# Side-chain swaps in a minibinder against PilZ

Our target was the type IV pilus assembly protein PilZ from Desulfovibrionaceae.

Target sequence: MSFLKKLLNVASGKKEGSERRTAFRVEIPQLRAKLSGKPVSVSVRDISATGISLNSVAKEFTPGGEMAVNLFLGARMLVSGLVVRIVRVGDGHVGGQFVKLSPQQSDFLHSLTLEEQKRLAEKKKEAESRAAK

Starting minibinder: SPLSPEEREERELIELIIRLLIERIESNARELKYATKLAIFFKDYGDYEKARQYFRHVRDIRRDIRFFRRALRMVRSM

The predicted pose of the binder on its target:
């Protein structure tokens, strides 16, 4: 019984949520999050395949709570129904971890962050080439 | 013969663990796919520091997948 309970904790990731491998985070300009049950969207500070940070001063966020968000780039909805567990609140930011991701949502988030990292690398190289001239 | 309430609860816990382990393996397999793409991209791009960072990430993910697969085999034999 003790072995099964220890294995359940490992398999569920509850004890290891804050100690897991850190995914690489990117800043995507104009990315916004519409929170379920709220009338307004907020800008996204950064995002990874496993987590999100929002620029928000709302006092209603409580660590341990869950919220559902839809992500927008401009007026276009990119993905819906992301469930976020709030991990920290403060200094104008709300940070959380994605939970219960579908395979499709997970692939989208990985794809989004991968493409942004490629774009940033290409822009840096172009800027360096321009400056060297 | 019928299972006691305690035996039924244990079997339900085992089934939950199996389901969670499969989910962890599938999630890590997706992460592995994208980490590998980034490692190769940065290597081909010439950013060898980032490439090494992503290749280390790939190795850690593969280790975790092996761990979860071992755990899954063990639980299934119960």
């Amino acid at each position: 019984m003790s072995f099964l309970k220890k294995l359940l904790n490992v398999a569920s990731g509850k004890k290891e949520g804050s100690e897991r491998r850190t995914a690489f985070r990117v800043e995507i300009p104009q990315l916004r999050a519409k929170l379920s049950g709220k009338p307004v969207s907020v800008s996204v500070r950064d995002i990874s395949a496993t987590g999100i940070s929002l620029n928000s001063v709302a006092k209603e966020f409580t660590p341990g709570g869950e919220m559902a968000v839809n992500l927008f780039l401009g007026a276009r909805m990119l993905v819906s129904g992301l469930v976020v567990r709030i991990v920290r609140v403060g200094d104008g930011h709300v940070g959380g971890q994605f939970v219960k991701l579908s395979p499709q949502q997970s692939d989208f988030l990985h794809s989004l962050t991968l493409e942004e990292q490629k774009r940033l690398a290409e822009k840096k190289k172009e800027a360096e080439s321009r400056a060297a001239k | 013969s019928p299972l006691s309430p305690e035996e039924r609860e244990e079997r339900e816990l085992i089934e939950l663990i199996i389901r969670l382990l499969i989910e962890r393996i599938e999630s890590n397999a997706r992460e592995l796919k994208y980490a590998t793409k980034l490692a190769i991209f940065f290597k081909d791009y010439g950013d060898y520091e980032k490439a090494r960072q992503y290749f280390r990430h790939v190795r850690d993910i593969r280790r975790d997948i092996r761990f979860f697969r071992r755990a899954l085999r063990m639980v299934r034999s119960m």

Every structure and binding outcome here was predicted by computation, and none was checked by experiment.

## Round 1: Tyr34Trp

Let's talk about Tyr34Trp, in the binder's first helix. It was predicted to hurt binding relative to the starting design, our initial template. Tryptophan kept the hydrogen bond to target Asp107, but its packing slid from that residue toward target Leu114, which binder Lys37 stopped touching. The larger ring may have crowded its neighbors.

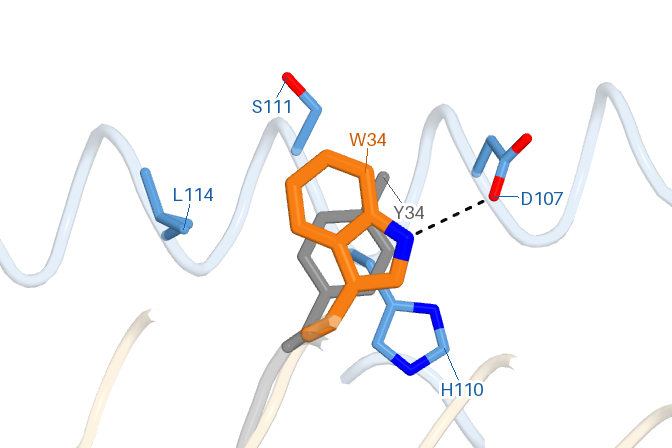
Tyr34Trp, with the old side chain in gray, the new one in orange, and target Asp107, His110, Ser111 and Leu114 in blue. Each close-up shows one of several predicted models, with close polar atoms joined by dashes; the text follows the consensus of the predictions, so the two can differ.

## Round 2: Asp64Leu

There was reason to expect that Asp64Leu, in the second helix, made binding weaker. Aspartate had formed a salt bridge with target Arg21, whereas leucine only grazed target Glu16. Binder Lys33 and Tyr34 also let go of target Asp107. The likeliest cost was taking a negative partner away from the arginine.

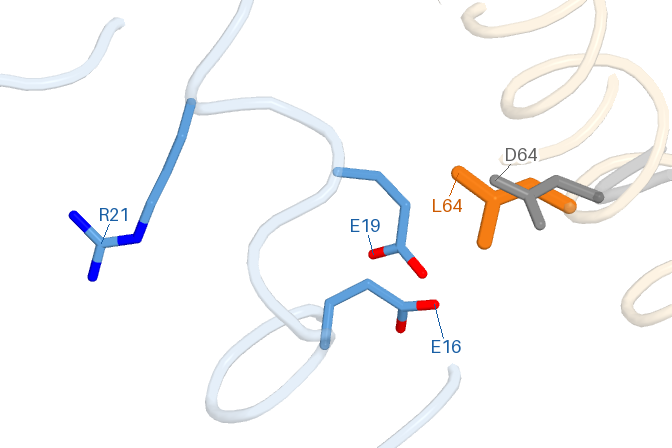
Asp64Leu, with target Glu16, Glu19 and Arg21.

## Round 3: Leu38Phe and Asp64Glu

Taken together, Leu38Phe and Asp64Glu appeared to disfavor binding in the model. Phenylalanine still lay against target Leu114 and Gln117, and glutamate preserved the bridge to target Arg21, so the direct contacts explained little. Binder Arg30 and Glu31 lost some packing, perhaps an indirect price of the added bulk.

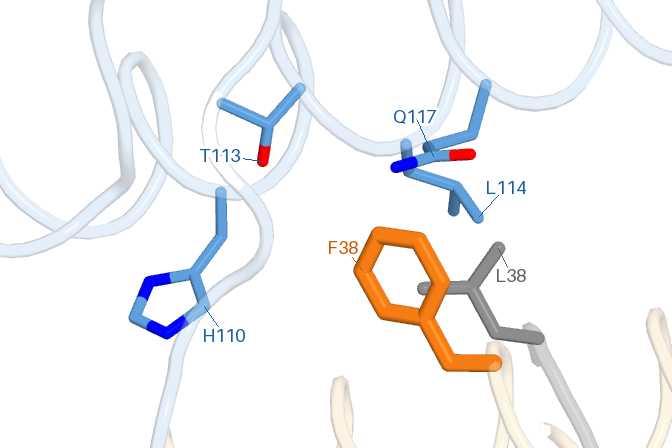
Leu38Phe, with target His110, Thr113, Leu114 and Gln117.

## Round 4: Met78Ser

Let's turn to Met78Ser, at the binder's tail. It left predicted binding about the same, and the template stood. Methionine had rested on target Leu4, while serine found no lasting partner, suggesting that this hydrophobic contact contributed little.

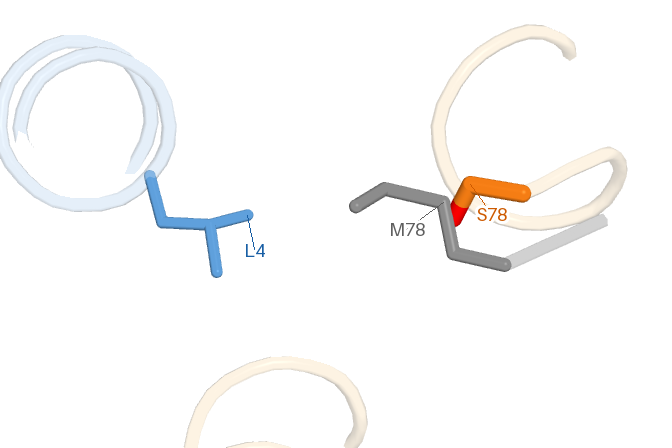
Met78Ser, with target Leu4.

## Round 5: Tyr45Leu

There was reason to expect that Tyr45Leu made binding stronger, and this variant became the template. At the end of the first helix, tyrosine had touched target Ala121, Glu122 and Lys125 and hydrogen-bonded to the alanine's backbone. Leucine stayed against Ala121 and Lys125, bonding to the lysine through its own backbone, while binder Phe41 picked up target Glu122. A smaller hydrophobic side chain may have let the helices settle together more comfortably.

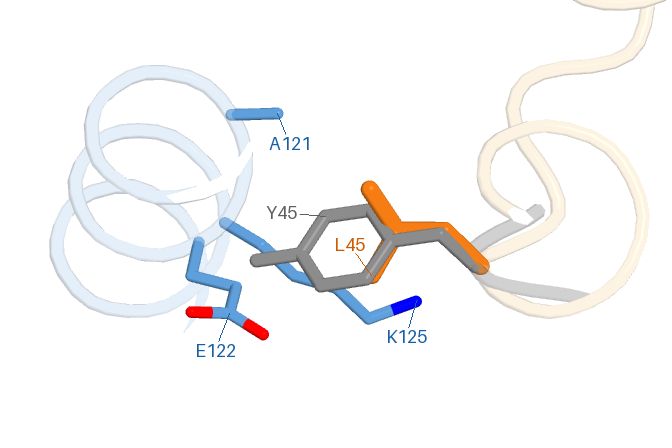
Tyr45Leu, with target Ala121, Glu122 and Lys125.

## Round 6: Phe41Asn and Leu45Trp

As a pair, Phe41Asn and Leu45Trp appeared to weaken predicted binding. Phenylalanine had covered target Lys118, Ala121 and Glu122, but asparagine hydrogen-bonded to target Gln117 instead. Tryptophan left target Lys125 and spread over Gln117, Leu120, Ala121 and Lys124. Farther away, binder Asn28 and Arg30 lost hydrogen bonds, so redistributing the bulk probably disturbed how the helix sat.

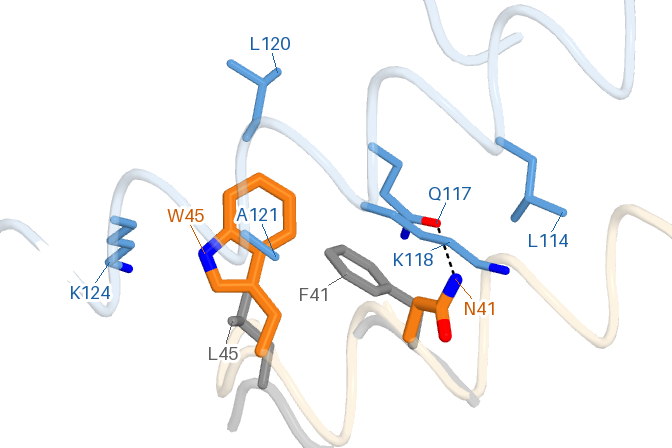
Phe41Asn and Leu45Trp, with the old binder laid onto the new pose beside target Gln117, Lys118, Leu120, Ala121 and Lys124.

## Round 7: Phe68Tyr

Let's talk about Phe68Tyr, in the second helix. It made no real difference to predicted binding and was not kept. Tyrosine leaned on target Val10, which phenylalanine had only brushed, and binder Arg24 gained a hydrogen bond to the backbone of target Ser12. Those additions apparently counted for little.

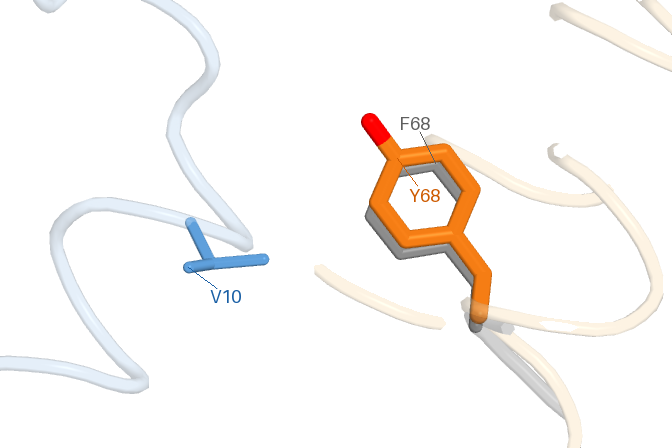
Phe68Tyr, with target Val10.

## Round 8: Arg30His and Leu38Gly

There was reason to expect weaker binding from Arg30His with Leu38Gly, both in the first helix. Histidine bonded to target Asp107 where arginine had bonded to Ser106, and binder Lys33 lost its salt bridge to that aspartate. Glycine gave up nearly all of leucine's contact with target Leu114 and Gln117. Glycine also tends to loosen helices, though either swap could have been responsible.

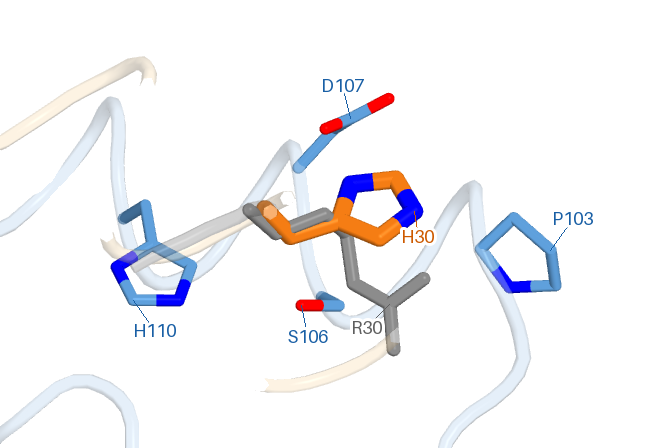
Arg30His, with target Pro103, Ser106, Asp107 and His110.

## Round 9: Phe42Arg and Ala71Phe

Taken together, Phe42Arg and Ala71Phe appeared to disfavor binding in the model. The new phenylalanine, in the second helix, reached target Leu7, Val10 and Ala11, where alanine had hardly made contact. Arginine, however, scarcely reached target Ala121, which the old ring had covered, and binder Phe41 lost that residue too. Uncovering this small nonpolar spot may have outweighed the gain.

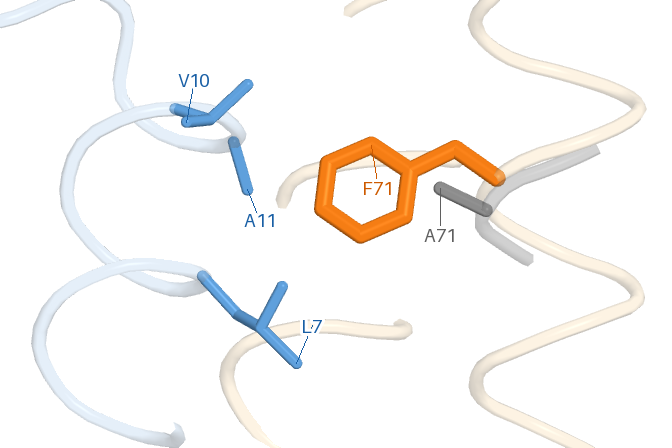
Ala71Phe, with target Leu7, Val10 and Ala11.

## Round 10: Asn28Asp

Let's consider Asn28Asp, in the first helix. Predicted binding stayed about level, so the template was unchanged. A hydrogen bond to target Arg21 became a salt bridge, but binder Arg24 now sat near that same positive charge and lost its bond to the backbone of target Ala11. The effects plausibly canceled.

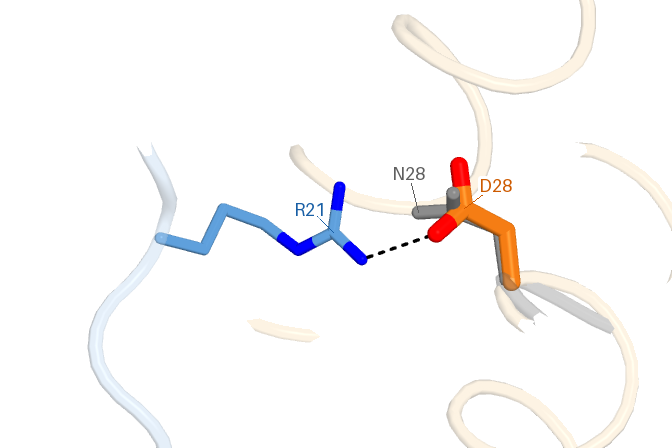
Asn28Asp, with target Arg21.

## Round 11: Glu31Asp and Leu45Phe

There was reason to expect that Glu31Asp with Leu45Phe made binding weaker. The shorter acid hydrogen-bonded to target His110 but lost glutamate's salt bridge to target Arg21. Phenylalanine took over target Glu122 from binder Phe41 and lacked leucine's backbone bond to target Lys125. This round could not separate their effects.

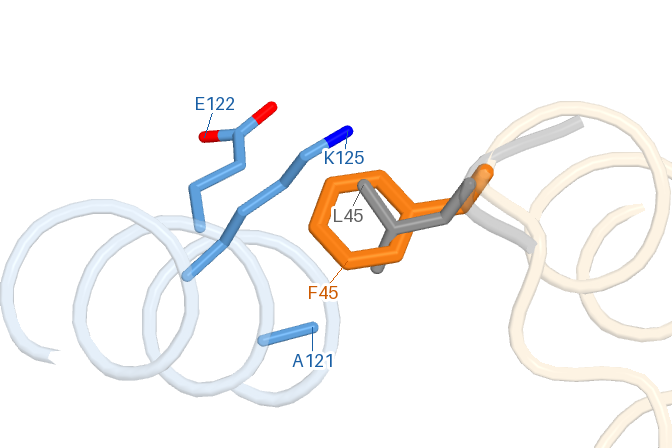
Leu45Phe, with target Ala121, Glu122 and Lys125.

## Round 12: Tyr54Val and His57Arg

In combination, Tyr54Val and His57Arg appeared to favor binding in the model, and both second-helix swaps joined Leu45 in the template. Valine gave up tyrosine's contacts with target Phe24 and Gln117. Arginine kept histidine's contact with target Arg21, reached Phe24 and hydrogen-bonded to the backbone of Thr22 in the same loop. Binder Arg30 also gained a salt bridge to target Asp107. The longer reach into the loop may have offset bringing like charges together, although neither swap was tested alone.

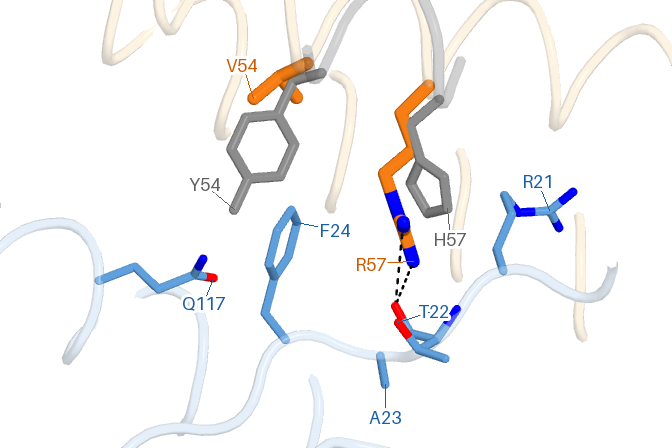
Tyr54Val and His57Arg, with target Arg21, Thr22, Ala23, Phe24 and Gln117.

## Round 13: Phe68Tyr

Let's revisit Phe68Tyr, now on the updated template. Again it left predicted binding essentially unchanged and was not carried forward. Tyrosine made fuller contact with target Val10, while binder Arg24 lost its hydrogen bond to that residue's backbone, possibly an even trade.

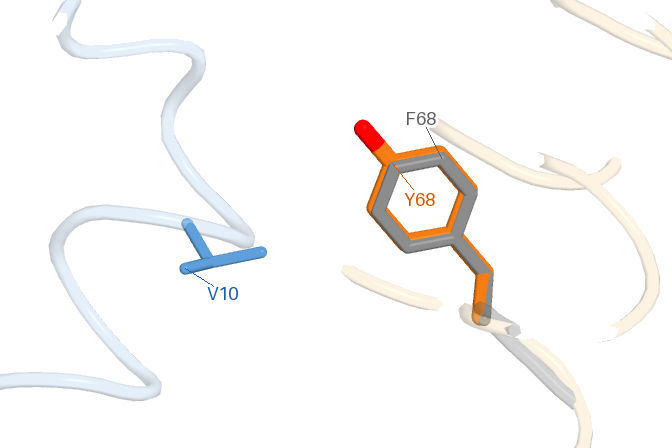
Phe68Tyr, with target Val10.

## Round 14: Tyr34Met and Lys37Val

There was reason to expect that Tyr34Met with Lys37Val made binding far weaker. Tyrosine had hydrogen-bonded to both the side chain and backbone of target Asp107 and nestled against His110, Ser111 and Leu114, with lysine also touching that leucine. The variant could not be placed reliably on the target, so its contacts were unknown. Methionine has neither ring nor hydroxyl, which suggested a lost anchor, though valine's poor fit to helices may have contributed.

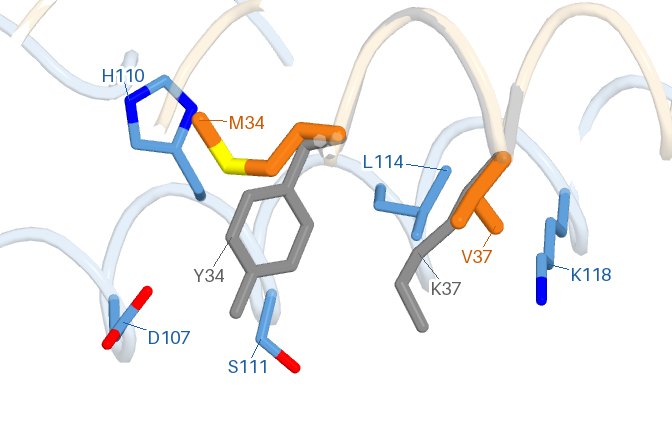
Tyr34Met and Lys37Val, laid onto the earlier design's pose beside target Asp107, His110, Ser111, Leu114 and Lys118.

## Round 15: Phe41Trp and Ala71Lys

Taken together, Phe41Trp and Ala71Lys appeared to reduce predicted binding. Tryptophan met the same target residues as phenylalanine, Lys118, Ala121 and Glu122, and lysine reached target Leu7 more fully than alanine had. Binder Leu45 lost target Ala121, possibly through crowding, but with gains elsewhere the contacts gave no clear explanation.

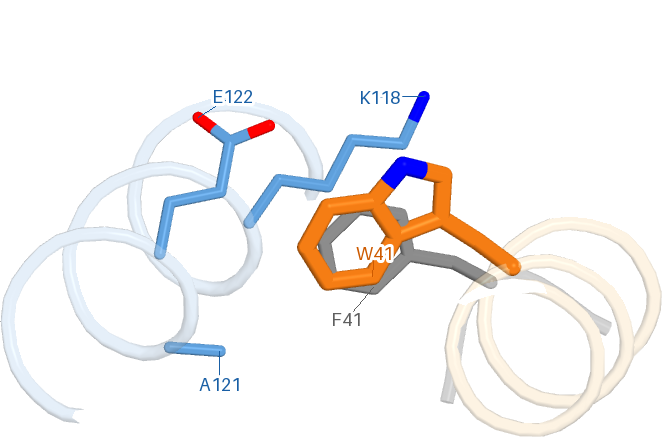
Phe41Trp, with target Lys118, Ala121 and Glu122.

## Round 16: Tyr34Val and Ala71Arg

Let's talk about Tyr34Val with Ala71Arg. The pair was predicted to hurt binding severely. Valine touched target Asp107 and Phe108 without tyrosine's hydrogen bonds, while arginine lay against target Leu7. The whole binder shifted, bringing its Lys37 and Leu38 onto target Phe108 and separating its Asn28 from target Arg21. This again suggested that tyrosine held the binder in register, though a second swap was again present.

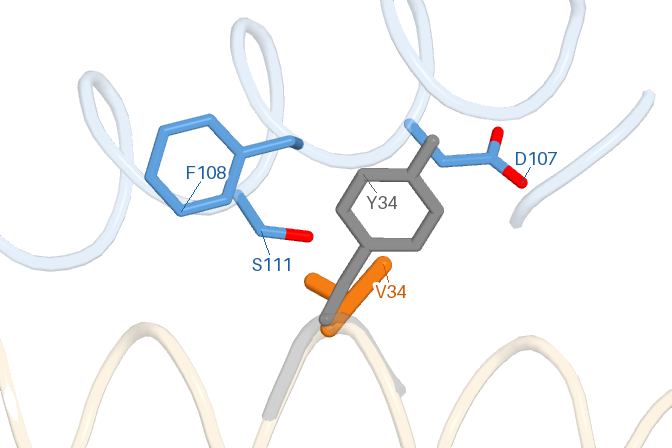
Tyr34Val, with the old binder laid onto the new pose beside target Asp107, Phe108 and Ser111.

## Round 17: Glu31Asp

There was reason to expect that Glu31Asp alone made binding weaker. This time aspartate kept the salt bridge to target Arg21, and it again exchanged packing against target His110 for a hydrogen bond. A broken bridge therefore could not explain both results with this swap. Glutamate's extra carbon may simply have fitted better between the two partners.

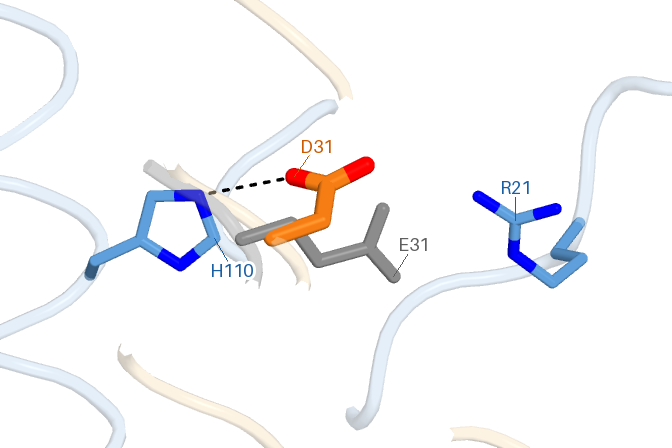
Glu31Asp, with target Arg21 and His110.

## What this target wants from a binder

The best design came from round 12 and carried Tyr45Leu, Tyr54Val and His57Arg. It was predicted to bind far better than the start, and its interface was modelled with confidence.

Final sequence: SPLSPEEREERELIELIIRLLIERIESNARELKYATKLAIFFKDLGDYEKARQVFRRVRDIRRDIRFFRRALRMVRSM

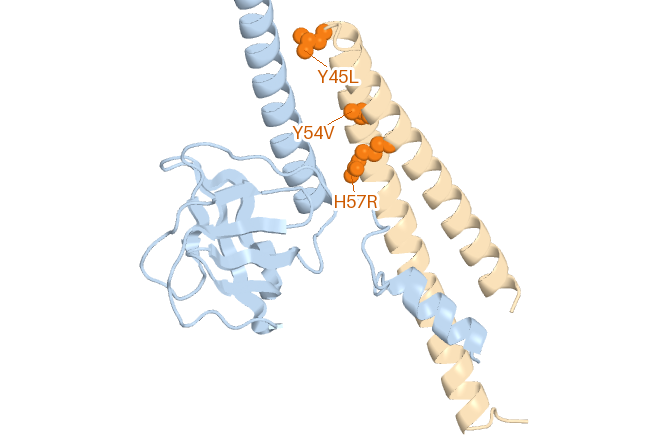
The final complex, with the target in pale blue, the binder in pale orange and the side chains that differ from the start as orange spheres.

The predictions favored a first helix laid along the target from Pro103 to Lys125, with tyrosine at binder position 34 offering a hydroxyl to target Asp107 and a ring to the surface beside it. Binder Arg30 and Lys33 supplied positive charge to the same aspartate. Farther along, hydrophobic binder residues Leu38, Phe41, Phe42 and Leu45 covered the target from Leu114 onward, with leucine preferred over tyrosine at 45.

Around target Arg21, the predictions favored glutamate at binder position 31 and aspartate at 64, along with arginine at 57 reaching into the loop, accompanied by valine at 54. Binder Leu13, Ile17 and their nonpolar neighbors covered the target's N-terminal helix, though they were never varied. The swaps tried at binder positions 28, 68 and 78 mattered little.

The predictions argued against replacing binder Tyr34, shortening Glu31 or making Asp64 hydrophobic. With less certainty, because those swaps came in pairs, they also disfavored polar residues at 41 and 42, glycine at 38, and extra aromatic bulk at 38, 41 or 45.